# Side-chain swaps in a minibinder against Bacillota thioredoxin

The starting design was a 77-residue minibinder that met its target, a thioredoxin from Bacillota, with two helices and the loop between them.

Target sequence: MIKELEKDTFKEDLQNGTVLVDFYSKTCGPCKMLSFILDDVDKTKGDDLSIIKIPFEENPDLVEEYGVEGYPTLIAFKDGEEVTRKAGLQQKPVILKMIEEAE

Starting binder: SMSLDERARLIARRMAELIADKDEEVEAEEIDVDEFVKSADGDSLSPADVKRLTALVQGYLREFLAEEYAKKRRRRQ

Predicted starting complex, target first:
């Protein structure tokens, strides 16, 4: 499942299994291509993965809290704990490995 | 060993498939090919070869997206 940030539930959503967070910008070319790749990852993982997309510019509080320095940035969580992160556009094999590490 | 032209076709085909899977049509010129190429093969190539590969991918992407969209229109008839 893939969705945009819902601030009211975000911290709770992070506690539920494997979560991949995508800090992105709406005007960023690499972010757009990453979105296409994440849609394909979501098809591959189905219900085994939650993907939450966070607009970088609209969420300076979360950007500061997680120490995100730019976009796109992917962060993988397992049961609310950060496992790994990667900055910049990532290909599907790398993303699947991030997810595997958080399983 | 794979030539730059062969690499470009594979990259562009993969990109076209990813992009065309969406309902809304996108022009090839809207896509940041440079960053996609760098993330796929950039570590193994010189900066000059990355630049050449990017140009080849951009050309093939335009062609392959047009093919994908033509297929979608044909299925709707």
């Amino acid at each position: 499942m893939i969705k945009e940030l819902e601030k009211d539930t975000f911290k709770e959503d992070l506690q539920n299994g494997t979560v991949l967070v995508d800090f992105y910008s709406k005007t960023c070319g690499p972010c757009k291509m990453l979105s296409f790749i994440l849609d394909d990852v979501d098809k591959t993982k189905g219900d085994d993965l939650s993907i939450i997309k966070i607009p970088f510019e609209e969420n300076p509080d979360l950007v500061e809290e997680y120490g995100v320095e730019g976009y796109p940035t992917l962060i993988a969580f397992k049961d609310g704990e950060e496992v790994t992160r990667k900055a910049g556009l990532q290909q599907k094999p790398v993303i699947l490995k991030m997810i595997e590490e958080a399983e | 060993s794979m030539s730059l032209d062969e690499r470009a076709r594979l990259i562009a085909r993969r990109m076209a498939e990813l992009i065309a899977d969406k309902d809304e049509e996108v022009e090839a010129e809207e896509i940041d090919v440079d960053e996609f190429v760098k993330s796929a093969d950039g570590d193994s190539l010189s900066p000059a070869d990355v630049k050449r590969l990017t140009a080849l991918v951009q050309g093939y992407l335009r062609e392959f997206l047009a093919e994908e969209y033509a297929k979608k229109r044909r299925r709707r008839q």

On the binder's first helix, L18 lay against target M33 and D40, and I19 against target F36. From the second helix, the binder's own F36 reached target M33, I37, L89 and Q91. Around this largely nonpolar center, binder R14, D21, K22 and E30 formed salt bridges with target D40, K43, D39 and K32, respectively. All structures and binding changes described here were computed, not measured.

## 1. A40V

Binder A40, on the second helix, only grazed target Q91. With valine there, the design was predicted to bind worse, and the start remained the current lead. The variant could not be placed reliably on the target. Valine's branched side chain may have crowded the site or suited the helix less well.

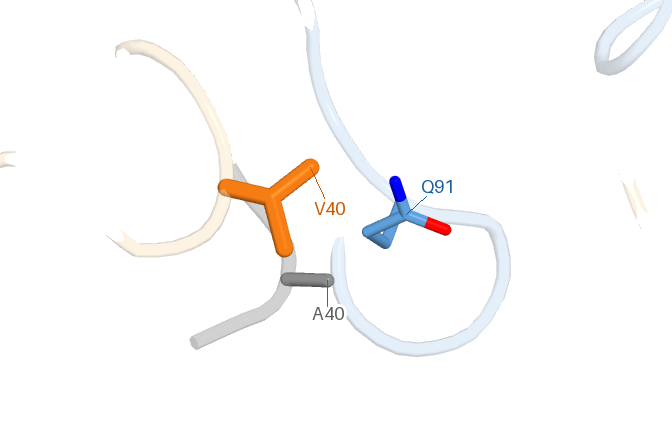
A40V beside target Q91, with the old side chain in gray, the new one in orange and target residues in blue. These views use one predicted model apiece and draw its polar contacts as dashes; some don't hold up in repeat predictions, and the text doesn't count them.

## 2. L18F

Phenylalanine replaced binder L18, which rested against target M33 and D40. Predicted affinity was lower. No dependable binding geometry emerged, but a rigid aromatic ring plausibly needed more room than this part of the target helix offered.

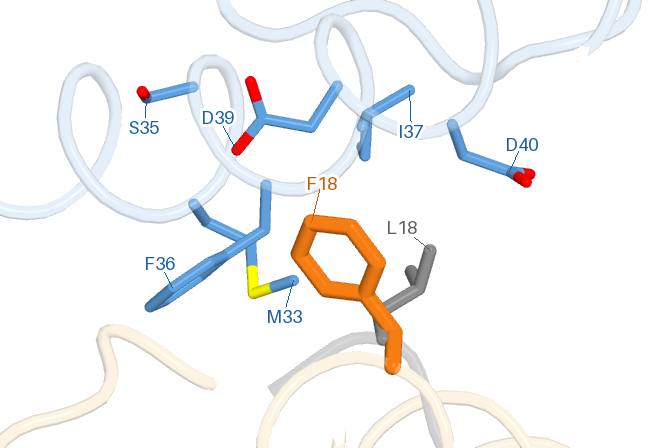
L18F laid onto the earlier design's pose, near target M33, F36, I37 and D40.

## 3. L18N

The same leucine, with its contacts to target M33 and D40, was next changed to asparagine. This variant was also a poorer predicted binder than the start, and its placement was uncertain. Asparagine is close to leucine in size but polar, so the two swaps together suggested a need for both nonpolar character and a particular shape.

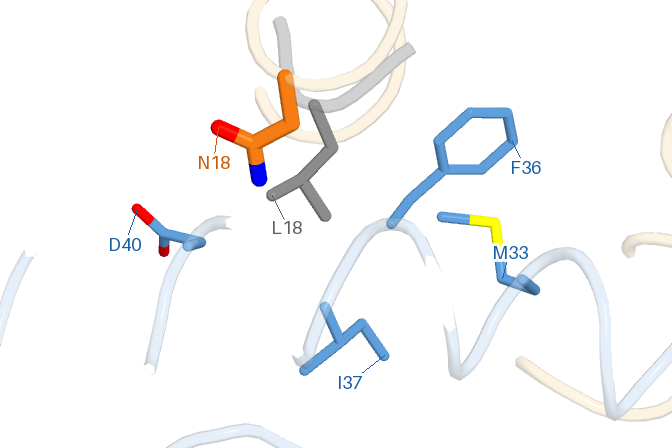
L18N overlaid on the earlier pose, with target M33, F36, I37 and D40.

## 4. F36S

Binder F36, which spanned target M33, I37, L89 and Q91, was swapped for serine. The result was expected to be a weaker binder. Its position on the target was unresolved, although a small hydroxyl side chain would probably leave bare the nonpolar surface that the ring had covered.

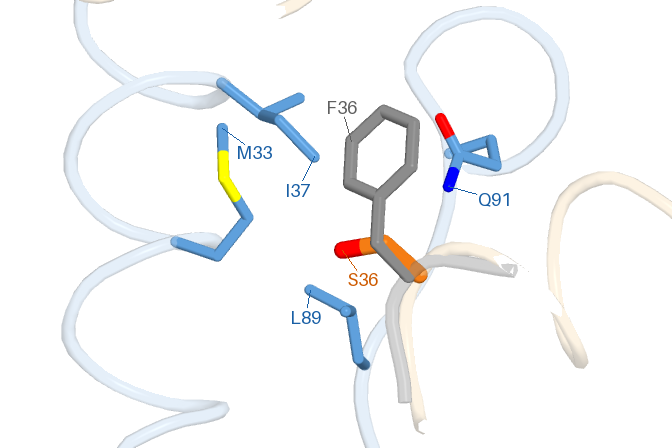
Binder F36S overlaid on the earlier pose, among target M33, I37, L89 and Q91.

## 5. D32G

In the binder's loop, D32 sat against target G29 and P30 and was replaced by glycine. The variant was predicted to bind far better and became the current lead.

G32 formed a backbone-to-backbone hydrogen bond with target G29. Other loop residues gained contacts too, binder V26 with target F36 and binder I31 with target K32 and M33. Glycine has no side chain and allows unusual backbone angles, which probably let the loop settle closer to the target.

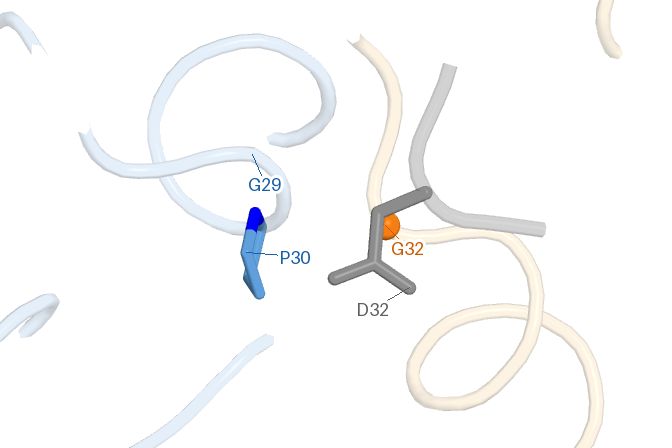
D32G beside target G29 and P30.

## 6. I31V

With G32 in place, binder I31 touched target K32, M33 and F36. Shortening it to valine gave higher predicted affinity, and the swap was carried forward. V31 still met target K32 and M33 but no longer reached F36. The contacts alone did not explain the gain, though the smaller branched side chain may have fitted more comfortably under the loop.

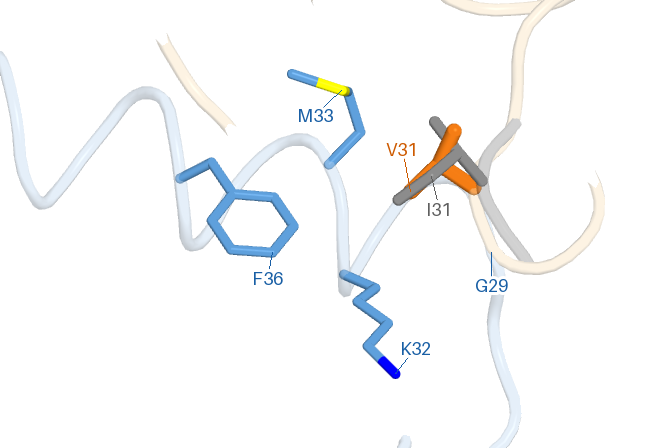
I31V with target G29, K32, M33 and F36.

## 7. I19R and K22A

Arginine replaced binder I19, which now contacted target M33 and F36, and alanine replaced binder K22, which lay along target F36 and formed a salt bridge with D39. The pair was predicted to bind far worse than the current lead, and no trustworthy pose was found. Putting a charge on a nonpolar patch and removing a salt bridge could each have hurt, but the trial did not separate them.

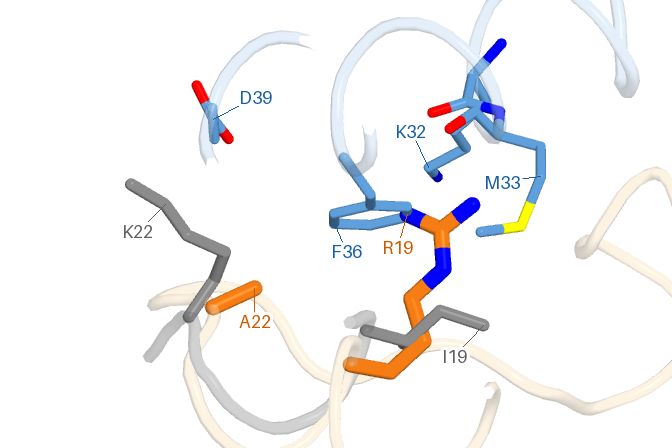
I19R and K22A overlaid on the earlier pose, with target K32, M33, F36 and D39.

## 8. S39N

Binder S39, on the second helix, made a hydrogen bond to target Q91. Asparagine in its place produced a much poorer predicted binder. N39 still touched Q91, but the hydrogen bond was gone. The longer amide side chain probably could not present its polar atoms at the spacing the hydroxyl had.

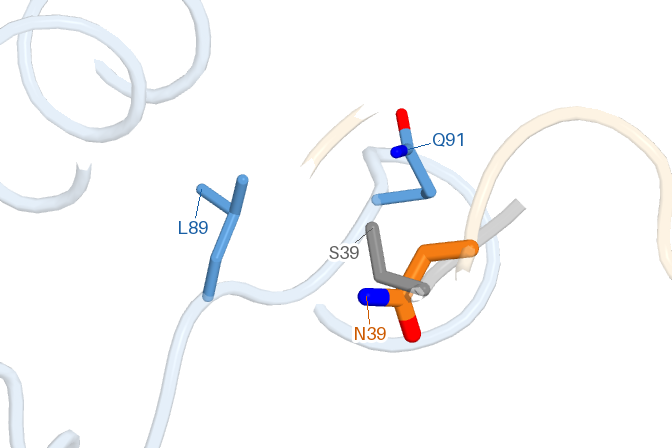
S39N next to target L89 and Q91.

## 9. E30I and A40G

Binder E30, the salt-bridge partner of target K32, became isoleucine, while binder A40, now resting on target Q91, became glycine. Predicted affinity fell.

I30 lay against K32 without pairing with its charge, and G40 scarcely reached Q91. Binder R14 also exchanged its salt bridge with target D40 for a hydrogen bond to Q91. The lost charge pairs or a glycine-loosened helix could account for the decline, and neither swap could be singled out.

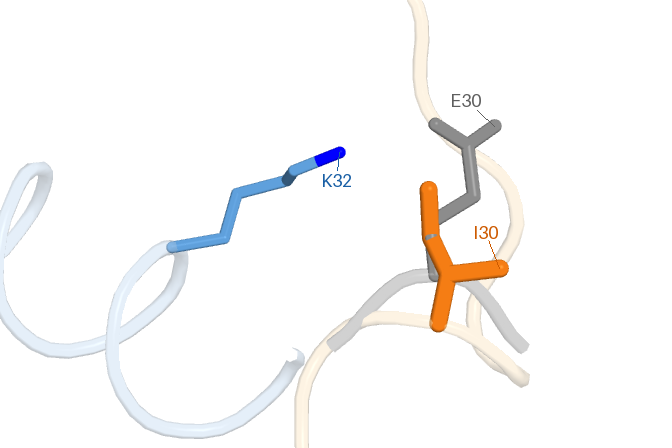
E30I beside target K32.

## 10. F36S

Serine was tried again at binder position 36, this time in the current lead carrying V31 and G32. Here the phenylalanine contacted target M33, I37, L89 and Q91, and made a backbone hydrogen bond to Q91. The variant was expected to be a far weaker binder, and it had no well-defined pose. The remodelled loop evidently could not compensate for the missing ring.

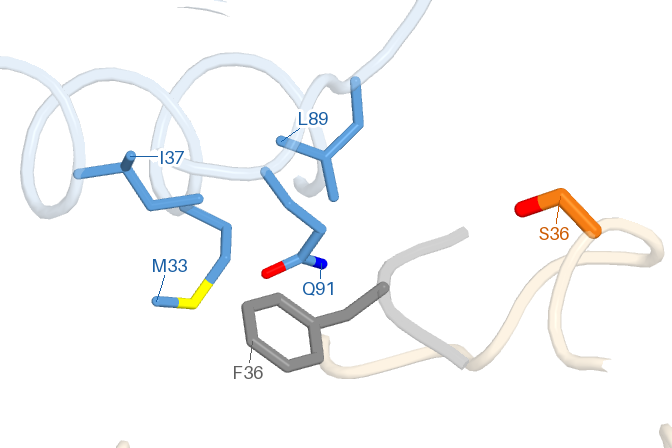
Binder F36S superimposed on the earlier pose, facing target M33, I37, L89 and Q91.

## 11. E24Q

Glutamine replaced binder E24, a loop residue that only brushed target K32. Predicted affinity was essentially unchanged, and the swap was not kept. Q24 made similarly faint contact, now with target F36, suggesting that the charge at this position contributed little in this design.

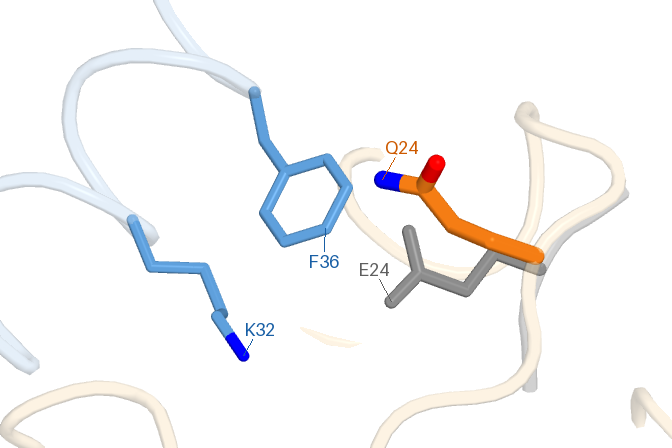
E24Q near target K32 and F36.

## 12. I19W

Binder I19, seated against target M33 and F36, was changed on its own to tryptophan. This design was predicted to bind much worse. Its contacts could not be assigned with confidence. Because tryptophan is also largely nonpolar, the likely problem was the bulk of its double ring in a space that had suited isoleucine.

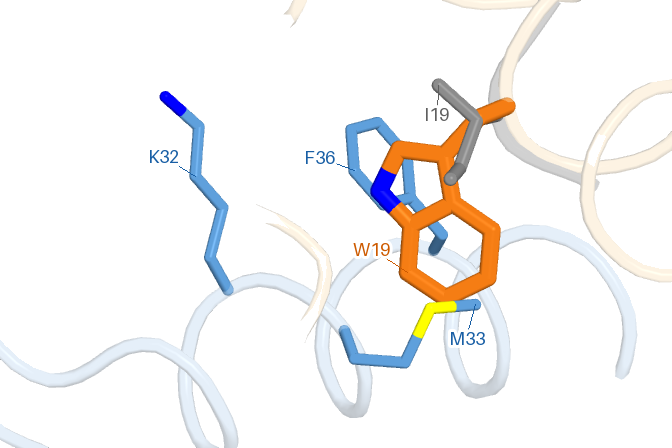
I19W overlaid on the earlier pose, with target K32, M33 and F36.

## 13. S39T

Threonine was placed at binder position 39, where serine hydrogen-bonded to target Q91. The variant was predicted to bind about as well as the current lead, which kept its serine. T39 preserved the hydrogen bond and added some packing against Q91. Set beside the asparagine result, this pointed to a short hydroxyl side chain as the useful feature.

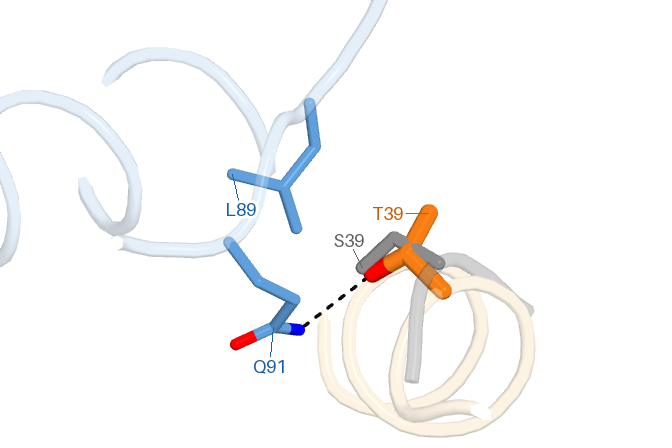
S39T next to target L89 and Q91.

## 14. R7L and D21A

Two swaps were made on the binder's first helix: leucine for R7, which had no consistent target contact, and alanine for D21, which formed a salt bridge with target K43. Predicted affinity stayed about level, and the current lead was unchanged. L7 likewise made no lasting contact, and A21 hardly reached K43. That salt bridge appeared dispensable, unless the two swaps had offset each other.

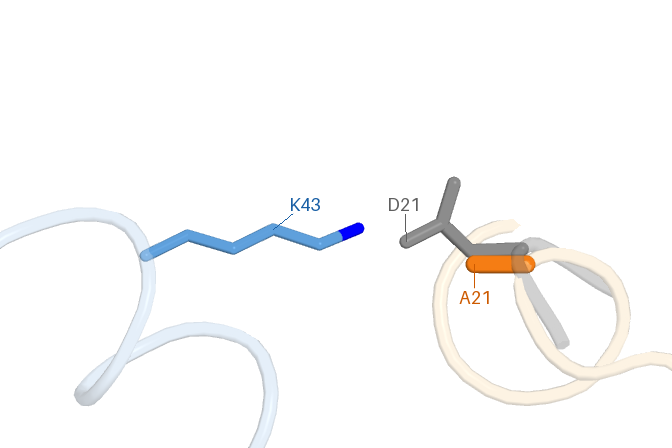
D21A beside target K43.

## 15. R14L

Binder R14, which paired with target D40, was swapped for leucine. The design was expected to be a weaker binder. L14 found no regular partner on the target. Leucine lacks both the reach and the positive charge of arginine, so loss of the salt bridge was the probable cause.

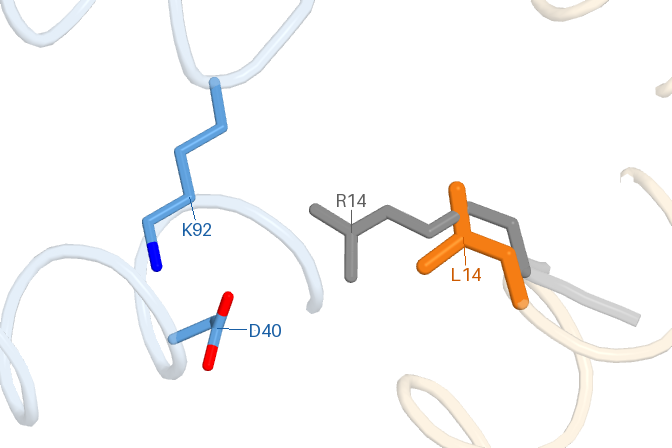
R14L with target D40 and K92.

## 16. F36D

Aspartate took the place of binder F36 amid target M33, I37, L89 and Q91. Predicted affinity was far lower, and the binder's placement became uncertain. As with serine, the broad nonpolar ring was gone, and burying a carboxylate beside methionine, isoleucine and leucine would probably carry a cost of its own.

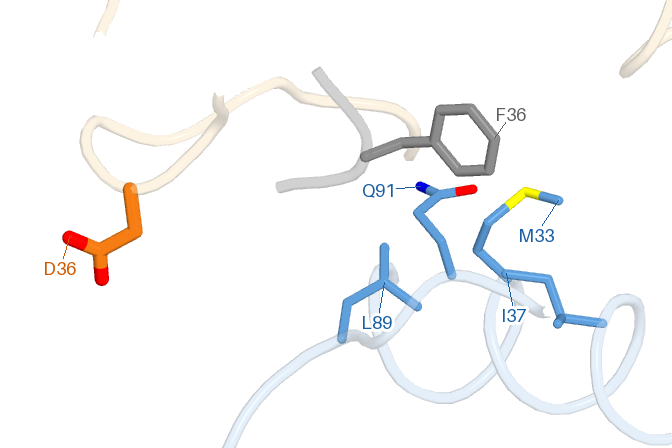
Binder F36D overlaid on the earlier pose, among target M33, I37, L89 and Q91.

## 17. V31S

Binder V31, in contact with target K32 and M33, was changed to serine. The outcome was a far poorer predicted binder.

S31 retained only the M33 contact, and the losses spread. Binder E30 gave up its salt bridge with target K32, binder L18 its contact with target D40, and binder F36 its contact with target I37. A compact nonpolar residue here seemed to help seat the wider interface, with valine fitting better than isoleucine and serine too small or too polar.

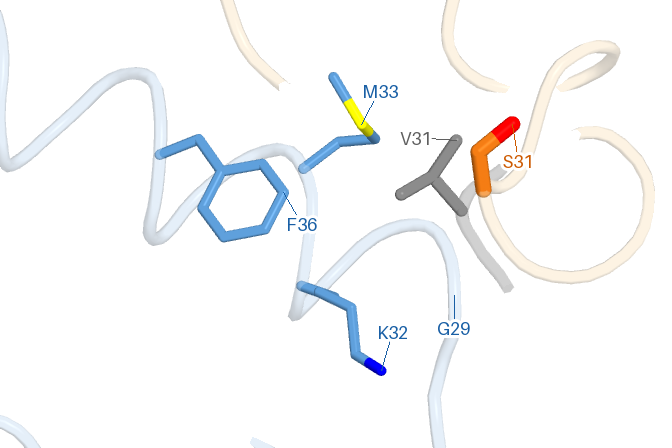
V31S with target G29, K32, M33 and F36.

## 18. D21A and D34E

Alanine again replaced binder D21, the partner of target K43, now together with glutamate in place of binder D34, a second-helix residue without persistent target contact. The combination was predicted to bind better and became the current lead.

A21 only skimmed K43, and E34 did not steadily engage the target, so these contacts did not explain the gain. Alanine and glutamate both favor helices more than aspartate does, which may have helped. D21A had brought no net change alongside R7L, but neither swap was tested alone, so the credit belonged to the pair.

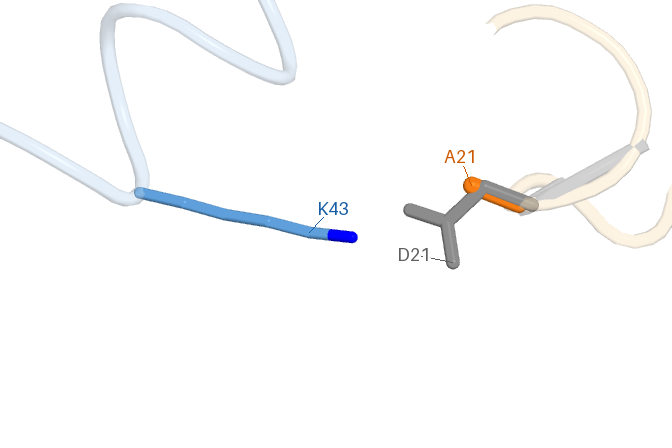
D21A shown with target K43.

## The resulting design and the target's preferences

The best design in the series carried D21A, I31V, D32G and D34E. It was predicted to bind far better than the start, and its interface was modelled with confidence.

Final binder: SMSLDERARLIARRMAELIAAKDEEVEAEEVGVEEFVKSADGDSLSPADVKRLTALVQGYLREFLAEEYAKKRRRRQ

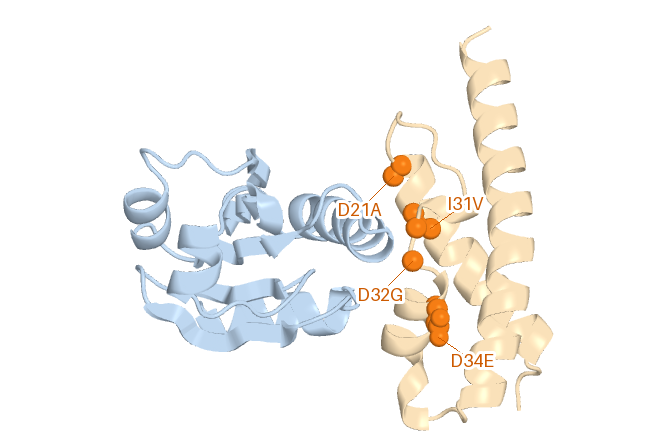
The final complex, with the target in pale blue, the binder in pale orange and side chains that differ from the start as orange spheres.

The predictions favored a binder that covered target M33, F36, I37 and L89 with closely fitted nonpolar side chains. On the binder, that meant leucine at 18, isoleucine at 19, phenylalanine at 36 and a compact valine at 31. Glycine at 32 was strongly preferred to aspartate, probably because it let the loop backbone bond to target G29.

Around this center, the predictions favored a short hydroxyl side chain, serine or threonine, at binder position 39 for target Q91, and arginine over leucine at 14. Alanine was preferred to valine at 40. Binder K22 and E30, opposite target D39 and K32, seemed worth keeping, although the evidence came only from paired swaps. The salt bridge to target K43 was not required.

The changes to avoid, by these predictions, were bulky aromatic rings at binder positions 18 and 19, polar side chains at 18 and 31, small polar or charged ones at 36, and asparagine at 39.